# Designing a nanobody against a PqqD family protein

The target is a PqqD family protein: MVSDPATIYPIRSEHVTWKALDGESVLLHLETGVYFSLNETGTAAWELFDGATPLAAVGEAICARFNVSAEQVRQDLFELTQTLQEEGLVEIHEDPATPPGTDRS

The starting nanobody, numbered sequentially rather than by an antibody scheme: QVQLQESGGGLVQPGGSLRLSCAASGFTFGSYYSSWVRQAPGEGREWVSSILTSGGSTYYDDSVKGRFTIARDNVKNTLYLLMDSLKSDDTAVYYCTTDLYFRSGMSKFDVWGQGTQVTVSS

This is the structural model for those sequences.
């Protein structure tokens, strides 16, 4: 279901591990054994999916960092988040959560 | 039918070189994110190198950076891994993989080859 980006809080699944590769990332879903990759903008968004940052704020950070239009980011970020949820890589919460640990080494 | 077939593995001495090939059938590499992944006995899979489509951006794990080169030949529809300065730690089965569905900055690696064995021993 599509909700207001200011009211939804994506959080990375605890069943996913990942490794950064020069600004991109490779993800592994530990329960399904499926690998995924994210490009530079997808990786930047993924790193902000801490359950405490609403999707709208993630979009603003992407716009500032990659110098792309807000409309393009909103469209792409919505599609990315939906795809990640469908693959079990993120969960969508309607309230902010305590951020997960930020050190993933 | 979509398939990947690796070849070019073998036994080499430390410091040696190999070129792995991965031939695609049933699709073209063109627009797809393609990668080499290796697995040593008793260990999990380790991501080695990736290449984006015709744009040519390449990524390497730190353990192979400067020694391995990933390349793609779109005419032959083949992905390569050129391995130089091989070490015993590079011993593994090497798999070629690619996504079929690139969506909103994300790829899902649905297609895998059977792997080719690389053994580096003195």
């Amino acid at each position: 279901m599509v909700s207001d980006p200011a009211t939804i809080y994506p959080i990375r699944s605890e069943h996913v591990t990942w490794k950064a590769l020069d600004g991109e990332s490779v993800l592994l879903h530990l329960e399904t054994g499926v690998y995924f990759s994210l490009n530079e903008t997808g990786t930047a968004a993924w790193e902000l999916f801490d359950g405490a940052t609403p999707l709208a704020a993630v979009g603003e950070a992407i716009c500032a960092r990659f110098n792309v239009s807000a409309e393009q980011v909103r469209q792409d970020l919505f599609e990315l988040t939906q795809t990640l949820q469908e693959e079990g890589l993120v969960e969508i919460h309607e309230d902010p959560a305590t951020p997960p640990g930020t050190d993933r080494s | 039918q979509v398939q990947l077939q690796e070849s070019g593995g073998g036994l080499v001495q430390p410091g040696g070189s190999l070129r792995l090939s991965c031939a695609a059938s049933g699709f073209t590499f063109g627009s797809y994110y393609s990668s080499w992944v290796r697995q040593a006995p008793g260990e999990g899979r380790e991501w080695v190198s990736s290449i984006l489509t015709s744009g040519g951006s390449t990524y390497y794990d730190d353990s192979v950076k400067g020694r391995f080169t990933i390349a793609r030949d779109n005419v032959k529809n083949t992905l390569y891994l050129l391995m130089d300065s091989l070490k015993s730690d590079d011993t593994a089965v090497y798999y070629c993989t690619t996504d079929l569905y690139f969506r909103s900055g994300m790829s899902k690696f649905d297609v895998w080859g059977q792997g080719t064995q690389v053994t580096v021993s003195s």

Every structure and every verdict here comes from computational prediction, and none from measurement.

## CDR3 and the target helix

The first variant is R103Q, in the binder's CDR3 loop, where R103 only grazes target T83. What happens when this arginine becomes a neutral glutamine?

Result: Predicted binding is about the same, so the starting design remains the template, the best design so far on which each variant is built. Q103 has no lasting contact with the target, and the arginine probably contributes little at this stage.

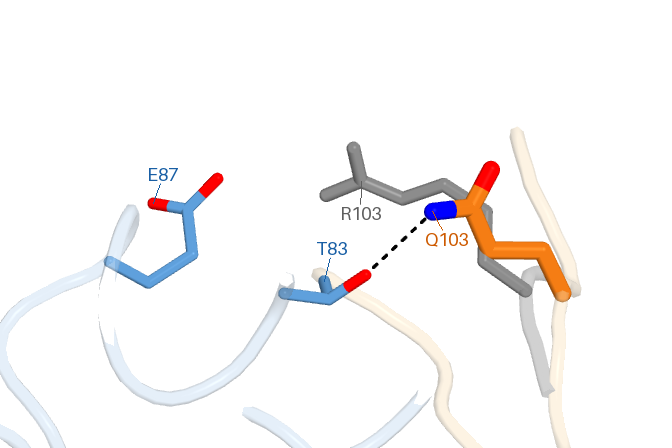
R103Q near target T83 and E87, with the old side chain in gray, the new one in orange and the target's residues in blue. Only one of the repeated predictions is pictured each time, with dashes for its possible hydrogen bonds; the description keeps to bonds found in a majority of the models.

Next door, binder S104 hydrogen-bonds to target E79 and rests against E79 and L80. How does S104L fare?

Result: It is predicted to bind more weakly, and S104 stays. The variant cannot be placed reliably on the target, so its contacts are unknown. A leucine side chain cannot hydrogen-bond, and its nonpolar bulk may sit poorly beside a glutamate.

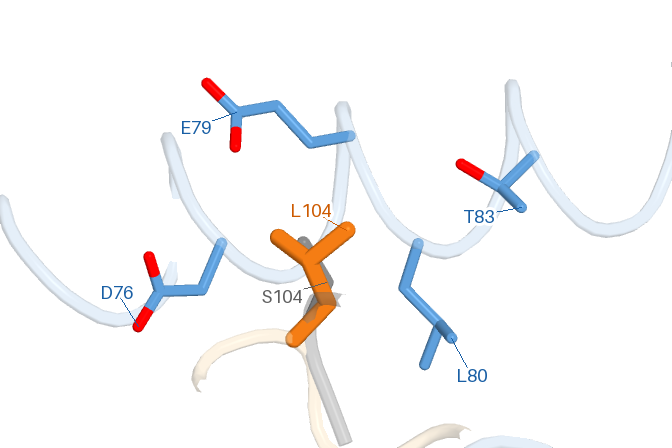
S104L beside target D76, E79, L80 and T83.

Binder M106 lies in a largely hydrophobic pocket formed by target F36, L38, L80, T83 and L84. What does M106Q, similar in length but polar, do there?

Result: Predicted binding is far weaker, and the template keeps M106. No dependable model of the complex emerges. The likely cost is burying an amide, which must shed water and would find few hydrogen-bond partners in this pocket.

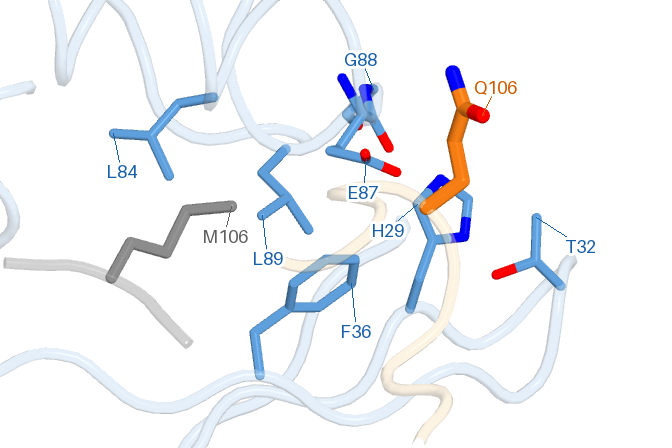
M106Q, with the variant laid onto the earlier design's pose, among target H29, T32, F36, L84, E87, G88 and L89.

M106V puts a shorter, branched hydrocarbon in the same pocket. How does it compare with methionine?

Result: The two rank about equally, and the template is unchanged. V106 meets the same target residues, F36, L38, L80, T83 and L84. Taken with the glutamine variant, this suggests that nonpolar character matters more here than exact length.

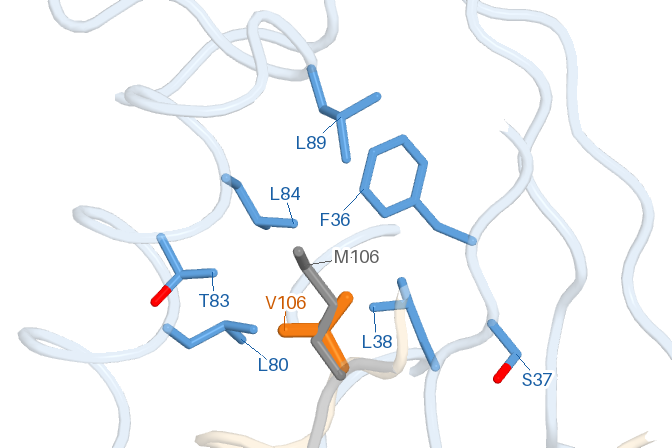
M106V among target F36, S37, L38, L80, T83, L84 and L89.

## The target's strands and the acidic patch at D22 and E24

In CDR1, binder Y33 hydrogen-bonds to target E24 and leans on S37, while binder G105 pairs its backbone with that of target N39. What follows from Y33T+G105Q?

Result: The pair ranks far worse and is dropped. Its position on the target is uncertain. Glycine may allow a backbone shape or close approach that glutamine cannot, and threonine lacks tyrosine's reach, but the two effects cannot be separated.

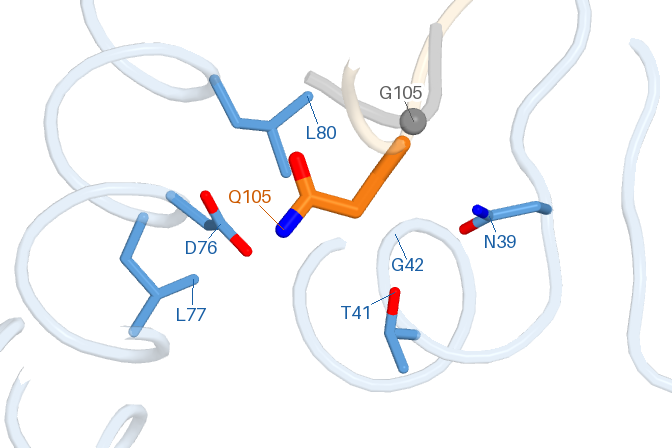
G105Q with target N39, T41, G42, D76, L77 and L80.

Binder S57, in CDR2, makes no consistent contact with the target. Does the long, positive side chain of S57R change anything?

Result: S57R is predicted to strengthen binding and enters the template. R57 only brushes target D22, so direct contact explains little. Attraction between opposite charges, which acts without tight packing, is a plausible reason.

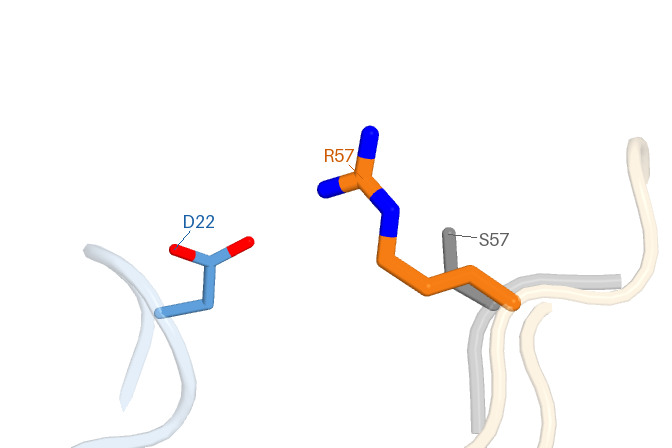
S57R near target D22, with the old binder laid onto the new pose.

Y33A+L52N changes two binder residues facing target E24. Y33 hydrogen-bonds to it and also touches target S37, while L52 just reaches it. How does this combination rank?

Result: It scores far below the template and is not kept. With no trustworthy pose, the cause is open. Losing the tyrosine's contacts with nothing to compensate could matter, as could the asparagine.

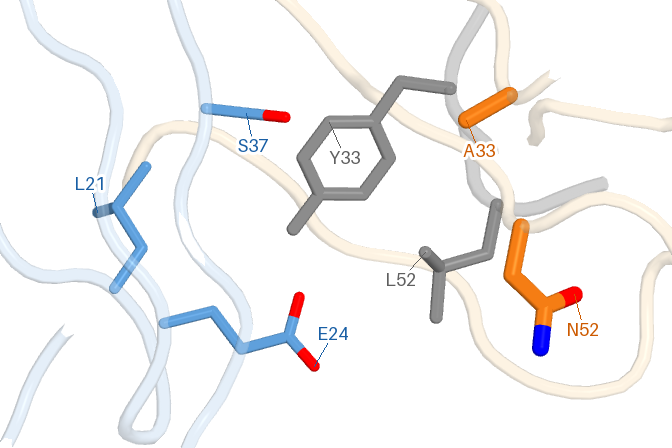
Y33A+L52N with target L21, E24 and S37.

Binder S104 hydrogen-bonds to target E79 and touches L80. Binder F109 lies against target Y35 and F36, with a backbone hydrogen bond to Y35. What is the effect of S104K+F109M?

Result: Predicted binding is weaker, so neither mutation is carried forward. K104 forms salt bridges with target D76 and E79 but leaves L80, and M109 keeps its hold on target Y35 but loses F36. At target E24, binder Y59 gains a hydrogen bond while binder Y32 loses its packing. The new charge pairs may not repay the lost packing, though neither mutation is tested alone.

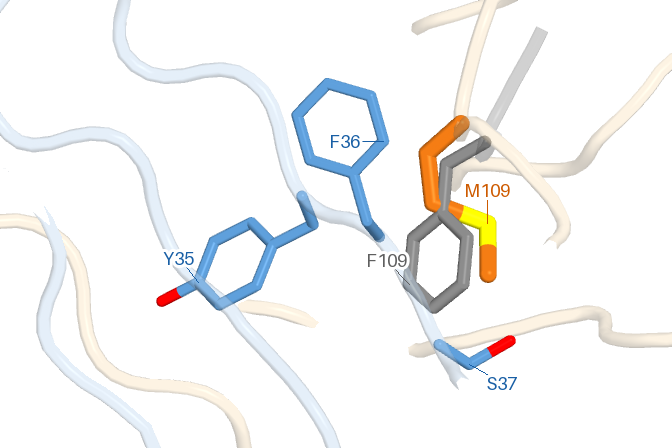
F109M against target Y35, F36 and S37.

Binder Y59 rests on target L21, and binder S107 hydrogen-bonds to target S37 through both backbone and side chain. What if both shrink, in Y59T+S107G?

Result: The ranking hardly moves, and the template stands. T59 touches target D22 instead of L21, and G107 keeps the backbone bond. Binder R45 gains contact with target Y35 and binder F109 with target S37, while binder Y32 lets go of target E24 and N39. Gains and losses may cancel, and the hydroxyl at 107 appears dispensable in this setting.

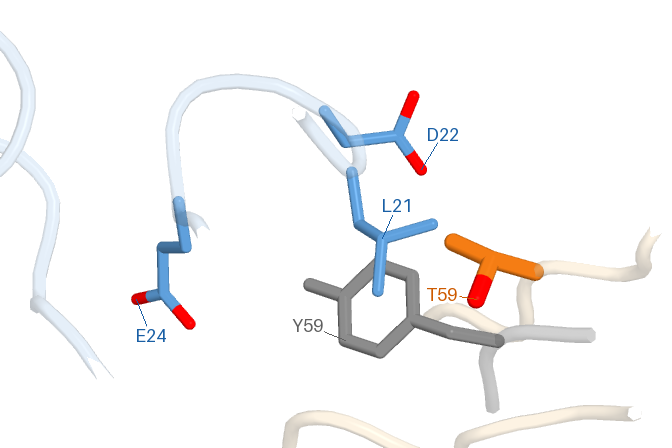
Y59T near target L21, D22 and E24.

R103K+S107N swaps one positive residue for another at binder position 103, which has no stable contact in this template, and enlarges the serine bonded to target S37. Where does this variant land?

Result: It is predicted to bind far more weakly and is set aside. The binder finds no reliable placement. One suspicion is that asparagine crowds the backbone pairing at target S37, where a smaller residue fits, but the lysine may share the blame.

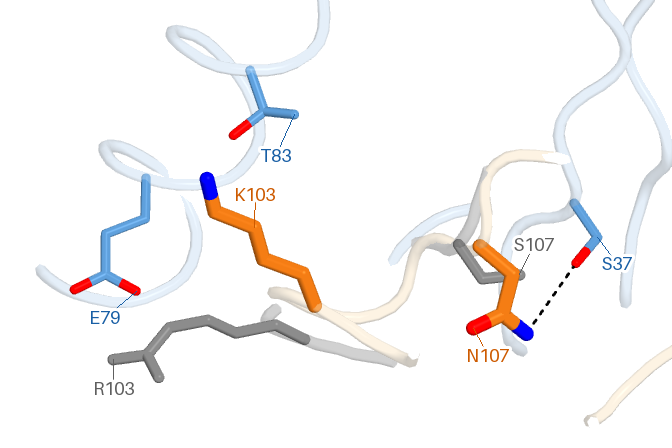
R103K+S107N with target S37, E79 and T83.

Binder R57 skims target D22. Binder K108 lies along target V34, F36 and E87 and forms a salt bridge with E87. What does exchanging the two residue types, R57K+K108R, do?

Result: Predicted binding is stronger, and both mutations join the template. K57 makes a salt bridge with target D22, while R108 stays against target V34 and F36 but gives up E87. The firmer pairing with D22 is a likely contributor, although the variant does not isolate it.

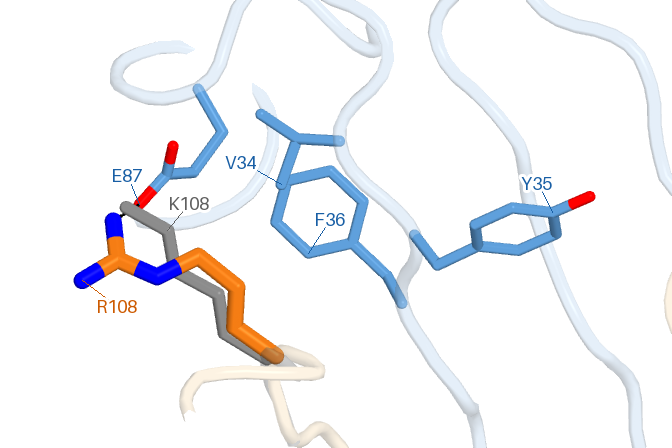
K108R beside target V34, Y35, F36 and E87.

Binder L52 has only a glancing contact with target E24. How does L52Y, with its ring and hydroxyl, compare?

Result: It ranks worse, and L52 stays. Y52 presses against target E24 and hydrogen-bonds to it, and binder F109 picks up target S37. However, binder Y32 loses its own bond to E24, binder V37 loses target Y35, and binder M106 loses target L80. The ring seems to win a local contact by disturbing the fit elsewhere.

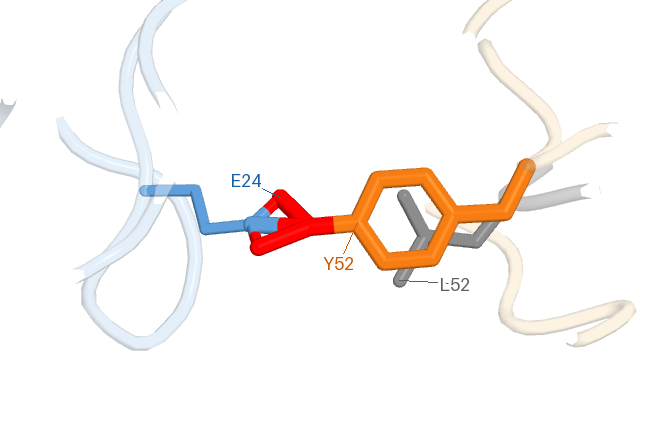
L52Y next to target E24.

## The loops around the hydrophobic pocket

In the current template, binder R103 lightly touches target T83. What comes of R103N, a short, neutral amide?

Result: The mutation is predicted to weaken binding and is not kept. N103 makes faint contact with target E79 and T83, and binder F109 gains target S37. These contacts do not explain the drop. Lost charge alone is also a doubtful cause, since glutamine makes no clear difference in the starting design.

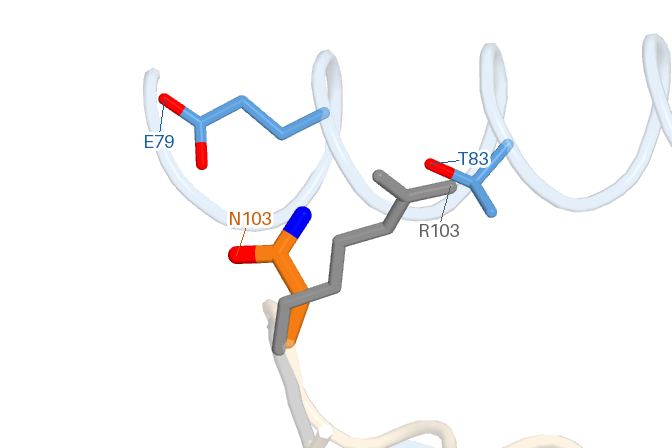
R103N near target E79 and T83.

Y33T+F102S+R108F removes two aromatic rings and adds another. Binder Y33 contacts target E24 and S37, binder F102 covers target N39, and binder R108 lies on target V34 and F36. How does the rearrangement fare?

Result: It ranks far worse, leaving the template as it is. The complex cannot be modelled with confidence. Smaller residues at 33 and 102 may leave gaps over target S37 and N39, but no single mutation can be held responsible.

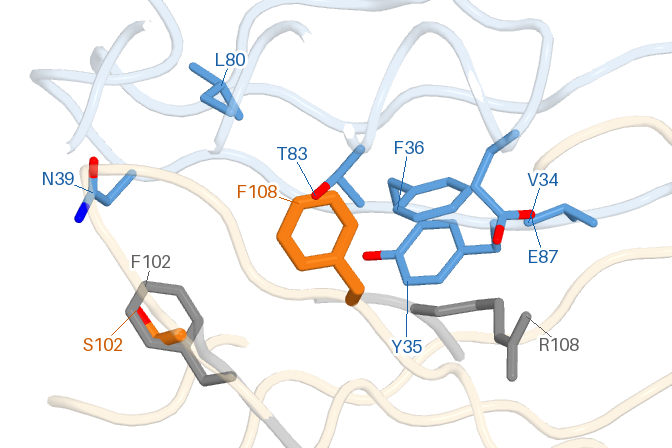
F102S+R108F with target V34, Y35, F36, N39, L80, T83 and E87.

Binder L52 still sits at the edge of contact with target E24. What does L52R do?

Result: This variant is predicted to bind more tightly and becomes the template. R52 forms a salt bridge with target E24. A flexible, positive side chain probably suits this glutamate because it supplies the opposite charge without the losses elsewhere that accompany tyrosine.

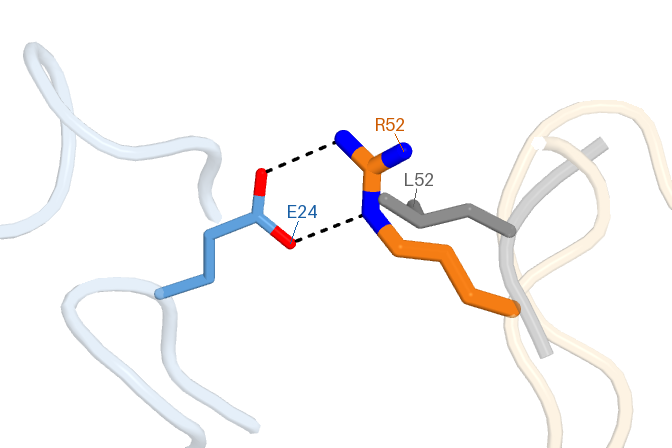
L52R next to target E24.

Binder F29 has no regular contact with the target, binder Y33 hydrogen-bonds to target E24 and touches S37, and binder M106 fills the hydrophobic pocket. What is the outcome of F29S+Y33S+M106L?

Result: It scores above the template, and all three mutations are carried forward. S29 remains out of contact, and S33 only grazes target S37. L106 keeps target F36, L38 and L84 and reaches L89 in place of L80 and T83. Binder R103 gains a salt bridge with target E86. Meanwhile, binder V37 loses target Y35, and binder S104 and S107 lose their side-chain hydrogen bonds to target E79 and S37.

Leucine may fit the pocket better, and with binder R52 now engaging target E24, the tyrosine at 33 may be less needed. Both are inferences, because the mutations arrive together.

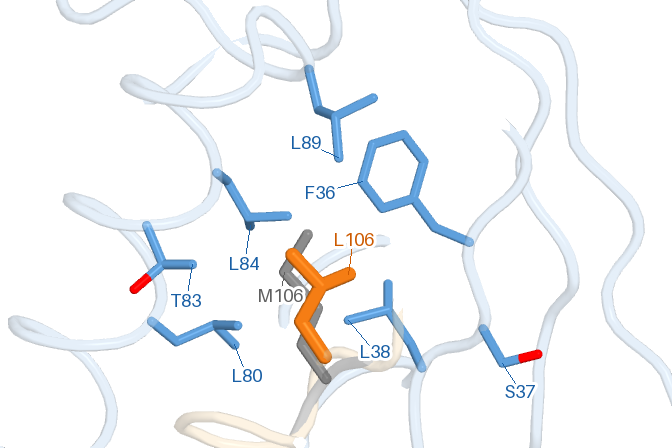
M106L among target F36, S37, L38, L80, T83, L84 and L89.

## The polar rim and CDR1

Binder Y32 hydrogen-bonds to target E24 and rests on N39, while binder R52 and R103 form salt bridges with target E24 and E86, respectively. How does Y32A+R52L+R103N rank?

Result: Predicted binding is far weaker, and the variant is discarded. A32 has no lasting contact, L52 touches target E24 without a charge to offer, and N103 hydrogen-bonds to target T83 and the backbone of E79. Losing the salt bridges probably matters, since leucine at 52 and asparagine at 103 each rank below arginine in single comparisons. The share due to Y32A is unknown.

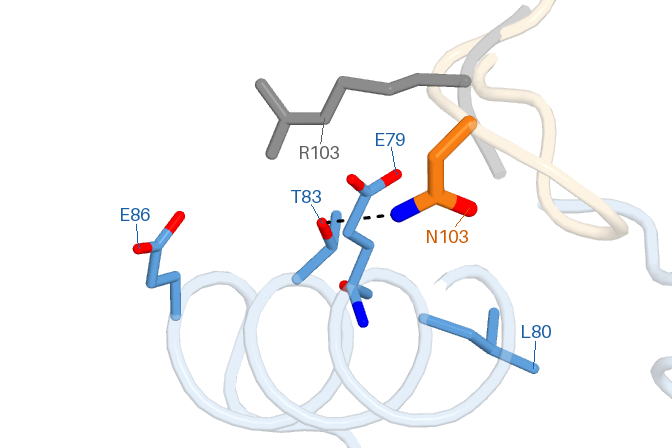
R103N with target E79, L80, T83 and E86.

Neither binder S34, in CDR1, nor binder D99, in CDR3, keeps up any contact with the target. What happens with S34M+D99S?

Result: The pair scores far below the template and is not adopted. M34 stays out of contact and S99 just brushes target S37. Binder S104 regains its hydrogen bond to target E79, and binder L106 adds target T83. The contacts do not account for the loss. One or both original residues may support the shape of the binding loops.

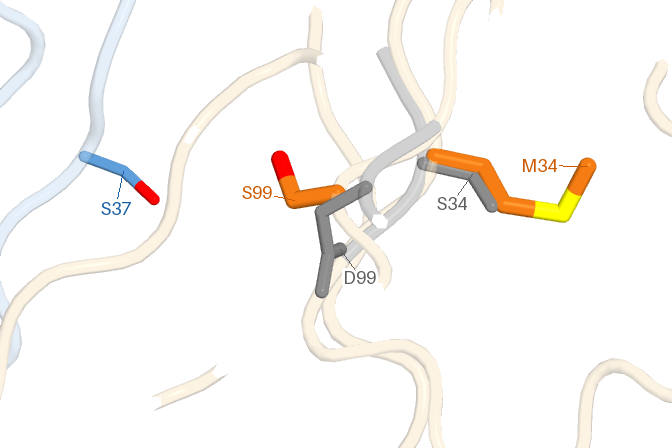
S34M+D99S near target S37.

Y32F removes only the hydroxyl from the binder tyrosine that hydrogen-bonds to target E24 and lies against N39. How much does that group matter?

Result: Predicted binding is essentially unchanged, and the template keeps Y32. F32 loses the bond to E24 but sits against target S37 and N39. The ring's packing may be enough, particularly with binder R52 available to pair with E24.

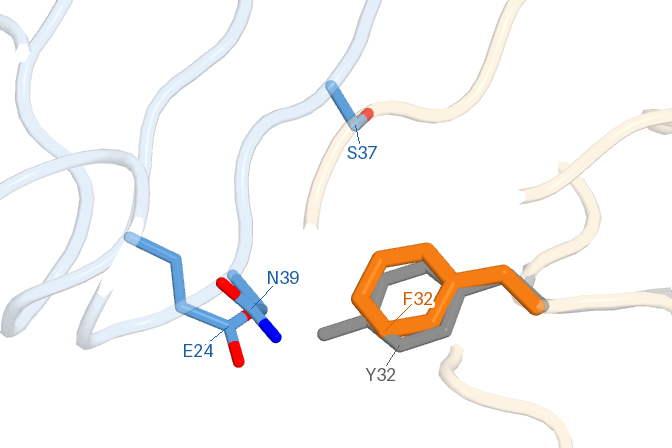
Y32F with target E24, S37 and N39.

## The whole interface

The best design carries F29S+Y33S+L52R+S57K+M106L+K108R. It ranks far better than the starting nanobody, and its interface is predicted with confidence.

Its sequence is: QVQLQESGGGLVQPGGSLRLSCAASGFTSGSYSSSWVRQAPGEGREWVSSIRTSGGKTYYDDSVKGRFTIARDNVKNTLYLLMDSLKSDDTAVYYCTTDLYFRSGLSRFDVWGQGTQVTVSS

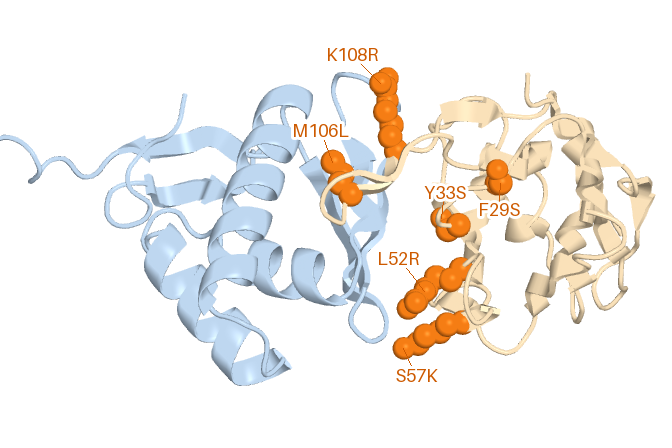
The whole final complex, with the target in pale blue, the binder in pale orange and the side chains that differ from the start as orange spheres.

The predictions favor a binder whose CDR3 runs along the target's strand, with the backbones of binder G105, S107 and F109 hydrogen-bonded to target N39, S37 and Y35. Small residues look safest at 105 and 107, although the evidence comes from combined mutations. Binder position 106 needs a hydrophobic side chain for the pocket around target F36, L38 and L84. Methionine, valine and leucine all serve, while glutamine is predicted to weaken binding greatly. Binder F109 and R108 cover target V34 to F36, and binder Y32 and F102 cover target N39. In the framework, binder W47 and W112 flank target Y35 and binder D61 pairs with target K19, though no variant tests them.

Around this core, the predictions favor positive side chains facing the target's acids: arginine at binder 52 for E24, lysine or arginine at 57 for D22, and arginine at 103 for E86. They argue against a polar residue in the pocket, leucine at 104, tyrosine at 52 and asparagine at 103. They also counsel caution with binder S34 and D99, which rank far worse when replaced together even though neither steadily touches the target.